# Replacements in an antibody Fv against a Eubacteriales N-acetyltransferase domain-containing protein

The target was an N-acetyltransferase domain-containing protein from Eubacteriales.

Target sequence: MECIIEKNPSEYTINQIVSIAHDYTKDYFTTNVPEDTRIDLMFQRTIYLKKQEEIISFINFTCMDGTLQIMLMATKRTYGNRGYGKKLMLNFFEHIRQLGFSQVEVYTVPPKSKPIYKATLDFYKYMGFEIIKEYTELWESGAIQLRANI

Starting Fv, numbered sequentially along each chain: VH: QVQLQQSGPGLVKPSQTLSLTCGISGDSITGSARTWNWLRQSPSRGLEWLGRTYYSDKFINDYAVSMKSRITINPDTSRNQFSLQLNSVTPEDTAVYYCARYFQIIIPGERYYDTVWGRGTLVTVSS VL: QSVLTQPPSASGTPGQRVTISCSGSSSNIGIYGVNWYQQVPGKPPKLLIYYNNRRPSGVSDRFSGSKSGTSASLAISGLQSEDEADYYCEARDGSGNIYVFGGGTKLTVL

The two are predicted to dock like this:
Amino acid sequence: MECIIEKNPSEYTINQIVSIAHDYTKDYFTTNVPEDTRIDLMFQRTIYLKKQEEIISFINFTCMDGTLQIMLMATKRTYGNRGYGKKLMLNFFEHIRQLGFSQVEVYTVPPKSKPIYKATLDFYKYMGFEIIKEYTELWESGAIQLRANI
Amino acid sequence: QVQLQQSGPGLVKPSQTLSLTCGISGDSITGSARTWNWLRQSPSRGLEWLGRTYYSDKFINDYAVSMKSRITINPDTSRNQFSLQLNSVTPEDTAVYYCARYFQIIIPGERYYDTVWGRGTLVTVSS
Amino acid sequence: QSVLTQPPSASGTPGQRVTISCSGSSSNIGIYGVNWYQQVPGKPPKLLIYYNNRRPSGVSDRFSGSKSGTSASLAISGLQSEDEADYYCEARDGSGNIYVFGGGTKLTVL
């Protein structure tokens, strides 16, 4: 199991990440997320866990304007609930500390708007994220801003 | 509601330093996803971006290439404000000066951007 | 000289559709998206369009934006007398850290 960090990842890597995101359009992600993810990976960074040639779990993130923000995170469904999300997040925290950041943020859908996101919110809280603010102008469902000190 | 309050003298003599202050209410100068910008506008040059400051474990400044040798932007966390200093002014620096907050979030499936502006300060450079 | 090129003026009559162009390069418009501002005399600029074609809350759907390659366009449909203003495009430079503006377009409603 390797943990890999890339800016400008290969098309092969992008295709796998986008495929994972596409699978989540059934329930979590809006239909535009796979296309936006492909565009974002041309300019933004990714960290992922890889077993041989298979990508298991990824975090896409931005450092634009000094803001360290998770843009999208997912673990392949067949590998769900096996601790890969936690393992990836811990490697991500170490990486962003090495970049000189002391905080990271993520935006997620409020469970009141879409109950399936309760598990997502619980995961971020488990990893040390705290609720900072709720925005009504982000997504039709609104968004919760979360922050972790690292 | 986020508001920006500008202050500073409206008349500066040539070769002196132009100095303006922008106070922030309803937000924090150390807030994430925010940059704190100075701009100016004159009939001859239109709207110009001068520079910015923002917080990422420390304050980081970016300045327009044309302004780099004369400009300083100073954040002040204790007063929740940021200032502009422009050295060695000439009549060409006569303009309405604006401070602005740029707020940007990029999320797959959504892009968000918002700007909040001060009312502007006319600064005349004349002897 | 502006890094982004706009026509200095544009005009139309009430009810018409008017477009304002903004030309840049692959190192600015081609990367980071284009914002548009409306400025009525005596007021600060107002964000009208961001990221090429997105409208902030409270901006009329008569305003629309588009991008093709290194060029951007602001369109105003159903032109009204209150649309008479200066219009500026804005983009980041190739570093992503610096903003650049077009020279501005003065729109006259005849």

Binding was never measured, and all structures and outcomes here are computed predictions.

## VH F to L at position 103

Predicted affinity fell with this CDR-H3 replacement. VH F103 had rested against target Y135, whereas leucine found no steady partner. The pose shifted and CDR-H1 lost hydrogen bonds to target E105 and T67, suggesting that the aromatic ring helped position the binder.

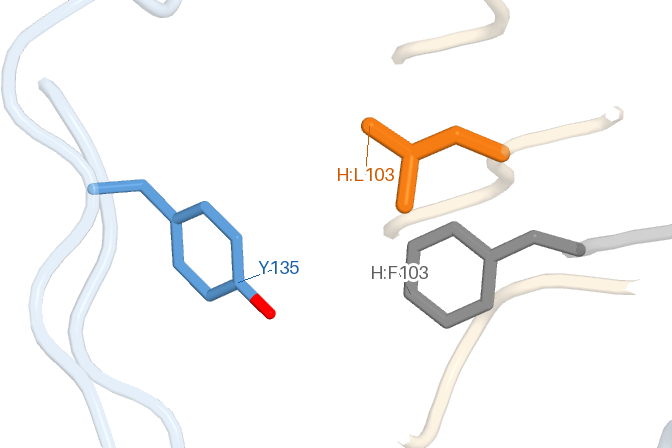
VH F to L at position 103 is shown beside target Y135, with the old side chain gray, the new one orange and the target blue. Each close-up shows one of several predicted models, with close polar atoms joined by dashes; the text counts only contacts that most of the models share.

## VH T to S at position 35 and Y to G at 112; VL R to G at 92

Together, these replacements made binding far less likely, by the model. In the baseline, VH T35 touched target D65, VH Y112 lay against target E137 and L138, and VL R92 formed a salt bridge with target D65. The variant could not be placed reliably, so loss of these contacts was only a plausible cause.

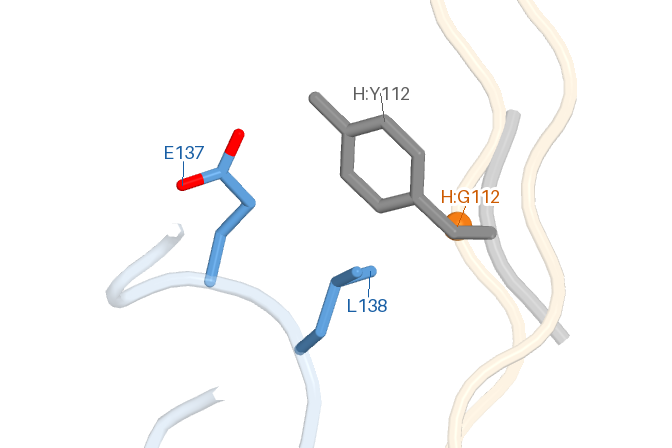
VH Y to G at position 112 is overlaid on the earlier pose, near target E137 and L138.

## VH I to V at position 105

Predicted affinity rose with valine, and this design became the baseline. The shorter CDR-H3 side chain still met target Y107, while its neighbours rearranged: VH F103 reached target L138, VH I107 reached target A143, and VH P108 exchanged target V33 and M71 for F29. Removing a carbon may have let the loop settle better.

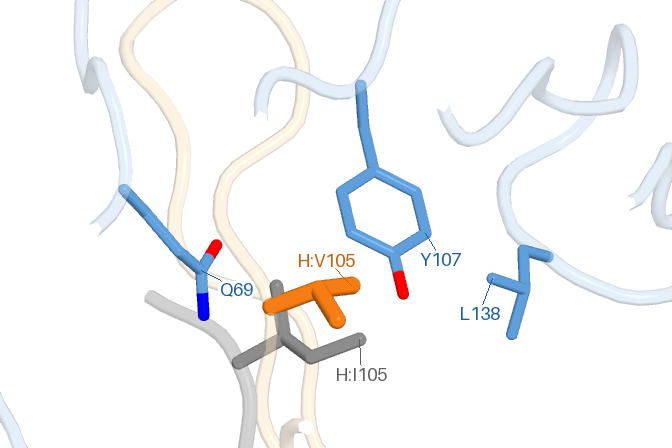
VH I to V at position 105 is shown with target Q69, Y107 and L138.

## VH A to L at position 33

Leucine at this CDR-H1 site lowered predicted affinity. It reached target Y107, but the backbone hydrogen bond to target T67 disappeared and the pose moved. The extra bulk probably displaced the binder, since CDR-H3 also lost contacts.

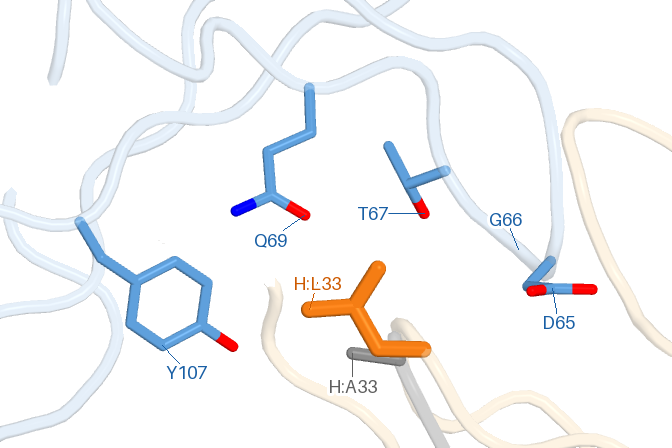
VH A to L at position 33 appears near target T67 and Y107.

## VH Y to S at position 54, V to H at 105 and P to Y at 108

The model rated this combination less likely to bind. VH S54 in CDR-H2 only grazed target D65, where tyrosine had packed. VH H105 added target L138 and W139, and VH Y108 traded target V109 for T120, but VH F103 left target Y135. The new packing apparently did not offset the losses.

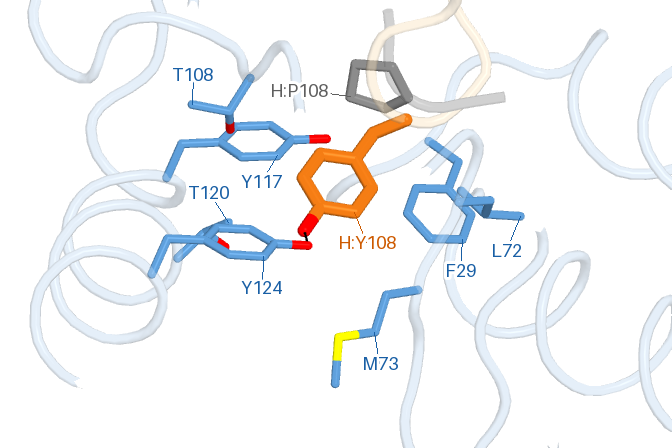
VH P to Y at position 108 is drawn among target F29, T108, Y117 and T120.

## VH D to S at position 57 and Q to S at 104; VL Y to R at 99

Predicted affinity fell at this step. Where the old residues had made only glancing contact, VH S57 hydrogen-bonded to target S102, and VH S104 and VL R99 engaged target D65. However, the pose shifted, separating VH Y54 from target D65 and breaking the hydrogen bond between VH S56 and target G66. The added partners may have disturbed an already well-served site.

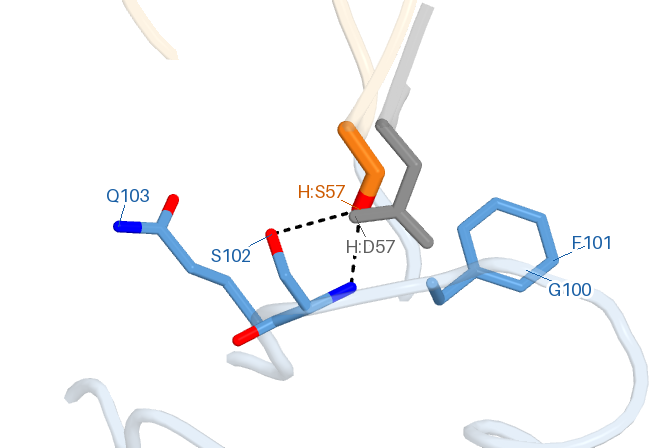
VH D to S at position 57 is shown near target F101 and S102, with the old binder overlaid on the new pose.

## VH R to Y at position 52

This CDR-H2 replacement left predicted affinity about level and was not kept. The salt bridge to target D65 gave way to a hydrogen bond and packing, suggesting that a neutral donor could substitute for the charge.

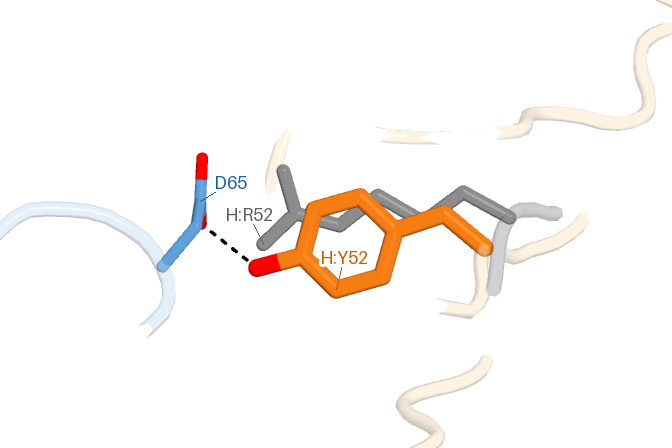
VH R to Y at position 52 appears beside target D65.

## VH T to Y at position 35, Y to K at 54 and V to L at 105

Predicted affinity fell sharply with this set. VH T35 and Y54 had both contacted target D65, and VH V105 had met target Y107. No dependable pose emerged, so the contacts could not explain the fall.

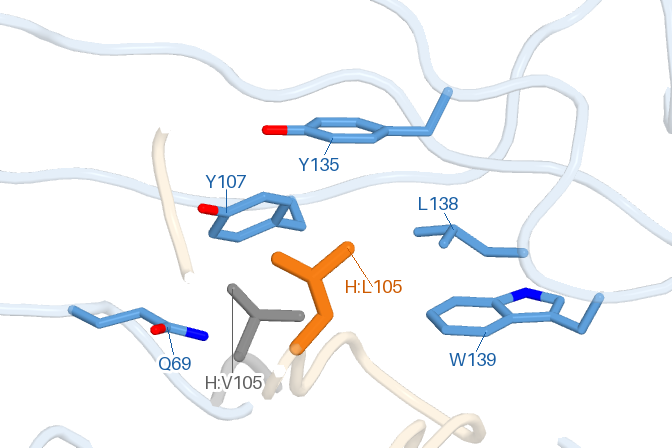
VH V to L at position 105 is drawn with target Y107, L138 and W139.

## VH P to A at position 108, Y to K at 112 and D to S at 114

These CDR-H3 replacements made binding more likely, by the model, and all entered the baseline. VH A108 only brushed the target, where proline had packed against target F29, T108, V109 and Y117. VH K112 kept target W139 but lost L138, and VH S114 lightly touched both, where aspartate had no steady partner.

The contacts did not explain the gain. Adding lysine and removing aspartate may have suited a surface bearing target E137 and E140, but no replacement was tested alone.

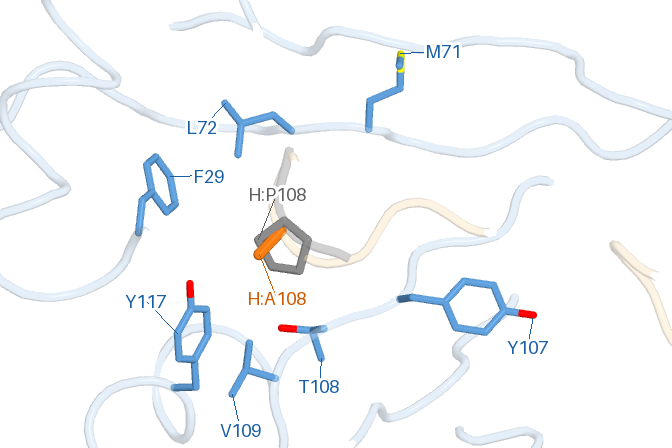
VH P to A at position 108 is shown among target F29, T108, V109 and Y117.

## VH Y to W at position 54, R to H at 101 and R to Y at 111

Modelled affinity declined at this step. VH W54 spread from target D65 onto G66, which VH S56 lost, and VH H101 gave up a faint contact with target L138. VH Y111 replaced the salt bridge to target D40 with a hydrogen bond and packing. Crowding in CDR-H2 or reduced positive charge could have been responsible.

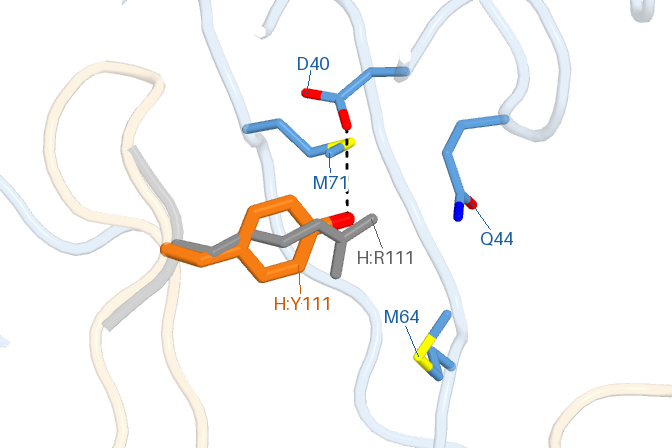
VH R to Y at position 111 appears with target D40 and M71.

## VH E to N at position 110 and R to H at 111; VL R to H at 54

The model found this variant about as likely to bind, and the baseline stood. VH N110 kept the hydrogen bonds to target T30 and N32 while removing a negative charge near target D36. VH H111 and VL H54 turned salt bridges with target D40 and D36, respectively, into hydrogen bonds. Reduced repulsion may have balanced reduced attraction.

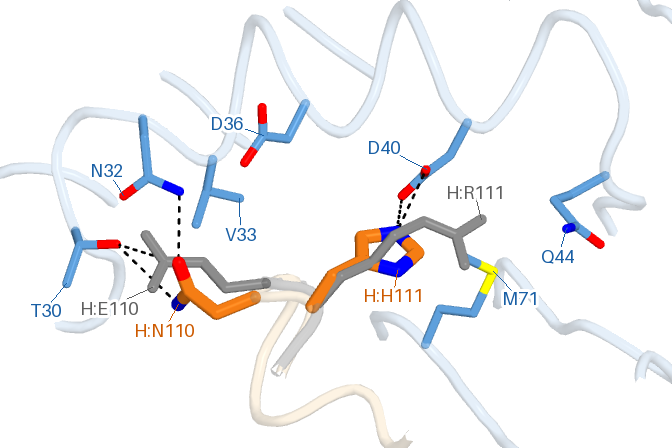
VH E to N at position 110 and R to H at 111 are shown with target T30, N32, D36 and D40.

## VH G to R at position 109 and Y to A at 113; VL R to Y at 92

A large fall in predicted affinity followed these replacements. VH R109 kept the backbone bond to target M71 and added salt bridges to target D36 and D40, while the backbone of VH A113 bonded to target W139. In CDR-L3, however, VL Y92 lost the salt bridge to target D65. That loss, or strain from replacing a flexible glycine, may have outweighed the additions.

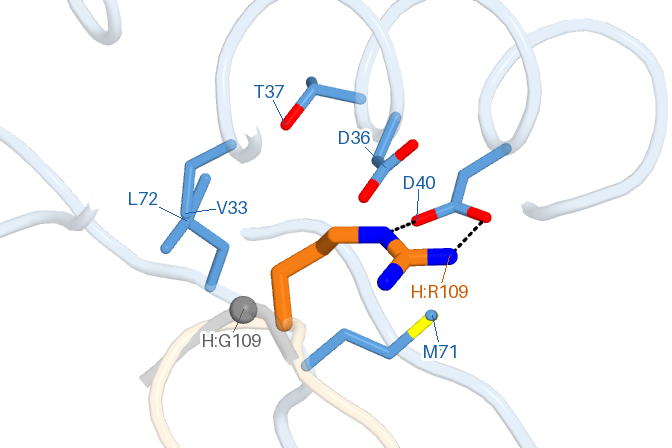
VH G to R at position 109 is drawn near target D36, D40, M71 and L72.

## VH I to L at position 107

Leucine here left predicted affinity essentially unchanged and was not retained. It kept target Y107, T108 and A143 and exchanged target W139 for V109, so this site seemed to accept either hydrophobic shape.

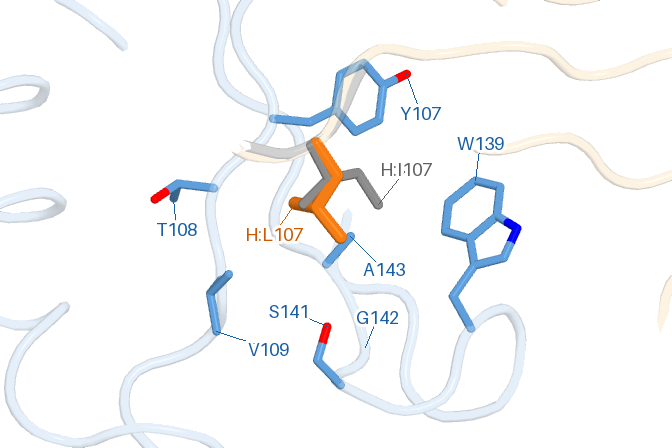
VH I to L at position 107 appears among target Y107, V109, W139 and A143.

## VH Y to I at position 54 and V to A at 105; VL R to K at 92

By the model, this design was less likely to bind. Each new residue kept its predecessor's partners: VH I54 and VL K92 met target D65, and VH A105 met target Y107 and W139. The contacts offered no clear explanation.

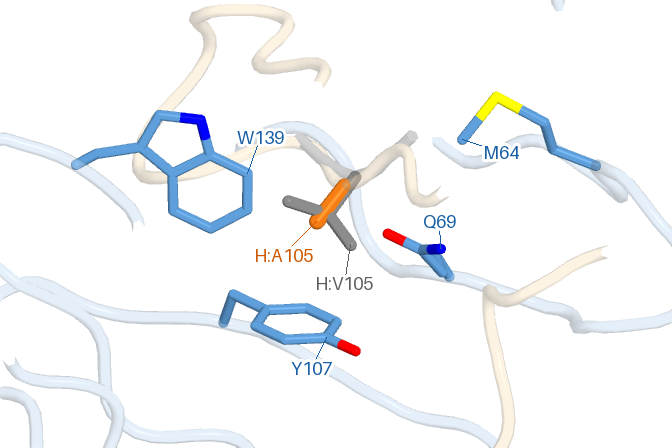
VH V to A at position 105 is shown with target Y107 and W139.

## VH R to F at position 52 and S to A at 56; VL I to L at 31

This step reduced predicted affinity. VH F52 could not form the salt bridge to target D65, and VH A56 lacked the hydroxyl that had bonded to the backbone of target G66. VL L31 in CDR-L1 still touched target F43, making the polar losses in CDR-H2 the likelier cause.

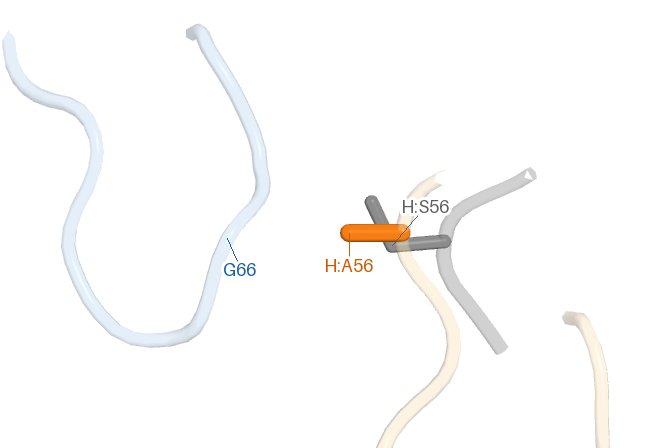
VH S to A at position 56 appears beside target G66.

## VH I to A at position 107

Trimming this side chain to alanine lowered predicted affinity. It retained target Y107 and W139 but no longer reached target T108 or A143, and VH E110 lost its hold on target T30 and V33. Since leucine had been tolerated, hydrophobic bulk here probably anchored the loop.

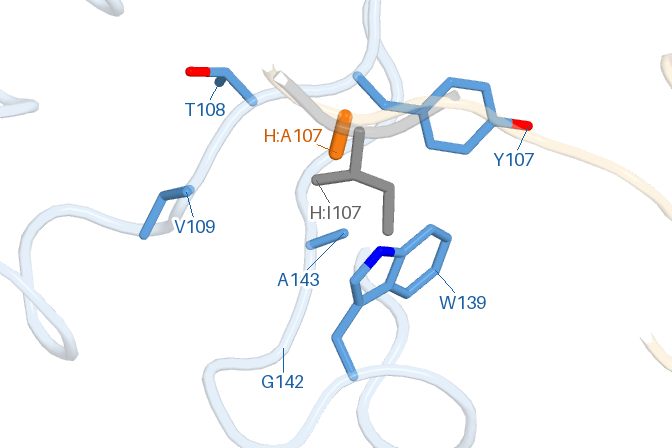
VH I to A at position 107 is drawn with target Y107, T108, W139 and A143.

## VH I to F at position 106

Predicted affinity held roughly steady with phenylalanine, and the baseline was kept. The backbone bond to target Q69 and packing against target M71 persisted. The ring added target T62, but VH I107 lost target Y107, possibly cancelling the benefit.

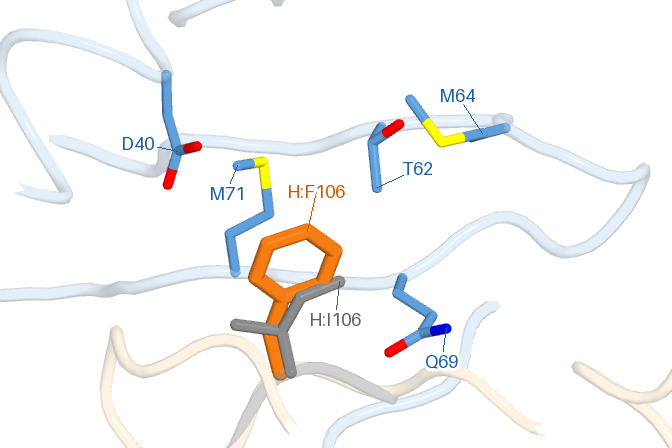
VH I to F at position 106 is shown near target T62, Q69 and M71.

## The final design and what the predictions favored

The best design carried VH I to V at position 105, P to A at 108, Y to K at 112 and D to S at 114. Its interface was modelled confidently, and its predicted affinity was far above that of the starting Fv.

Final Fv: VH: QVQLQQSGPGLVKPSQTLSLTCGISGDSITGSARTWNWLRQSPSRGLEWLGRTYYSDKFINDYAVSMKSRITINPDTSRNQFSLQLNSVTPEDTAVYYCARYFQVIIAGERKYSTVWGRGTLVTVSS VL: QSVLTQPPSASGTPGQRVTISCSGSSSNIGIYGVNWYQQVPGKPPKLLIYYNNRRPSGVSDRFSGSKSGTSASLAISGLQSEDEADYYCEARDGSGNIYVFGGGTKLTVL

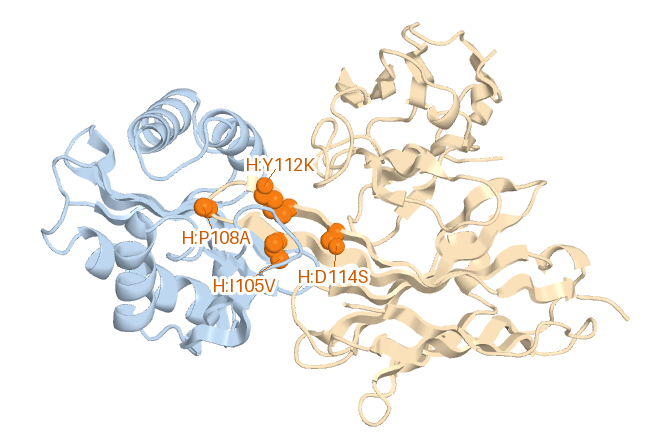
The final complex is shown with the target pale blue, the binder pale orange and the side chains that differ from the start as orange spheres.

The predictions favored a hydrophobic CDR-H3 against target Y107, Y135, L138 and W139, with an aromatic ring at VH 103, a compact valine at VH 105, and isoleucine or leucine at VH 107. Backbone hydrogen bonds tied VH I106 and G109 to target Q69 and M71, and VH 106 also accepted phenylalanine. VH A108, K112 and S114 were favored as a group.

Around this core, the model preferred positive or hydrogen-bonding partners for the target's aspartates: VH 52 and VL R92 for D65, VH 111 for D40, and VL 54 for D36. It disfavored leucine at VH 33 or 103 and alanine at VH 107. Every variant that replaced VH T35, VH Y54 or VL R92 also lost predicted affinity, although always alongside other replacements. New contacts that came with a shifted pose brought no predicted gain.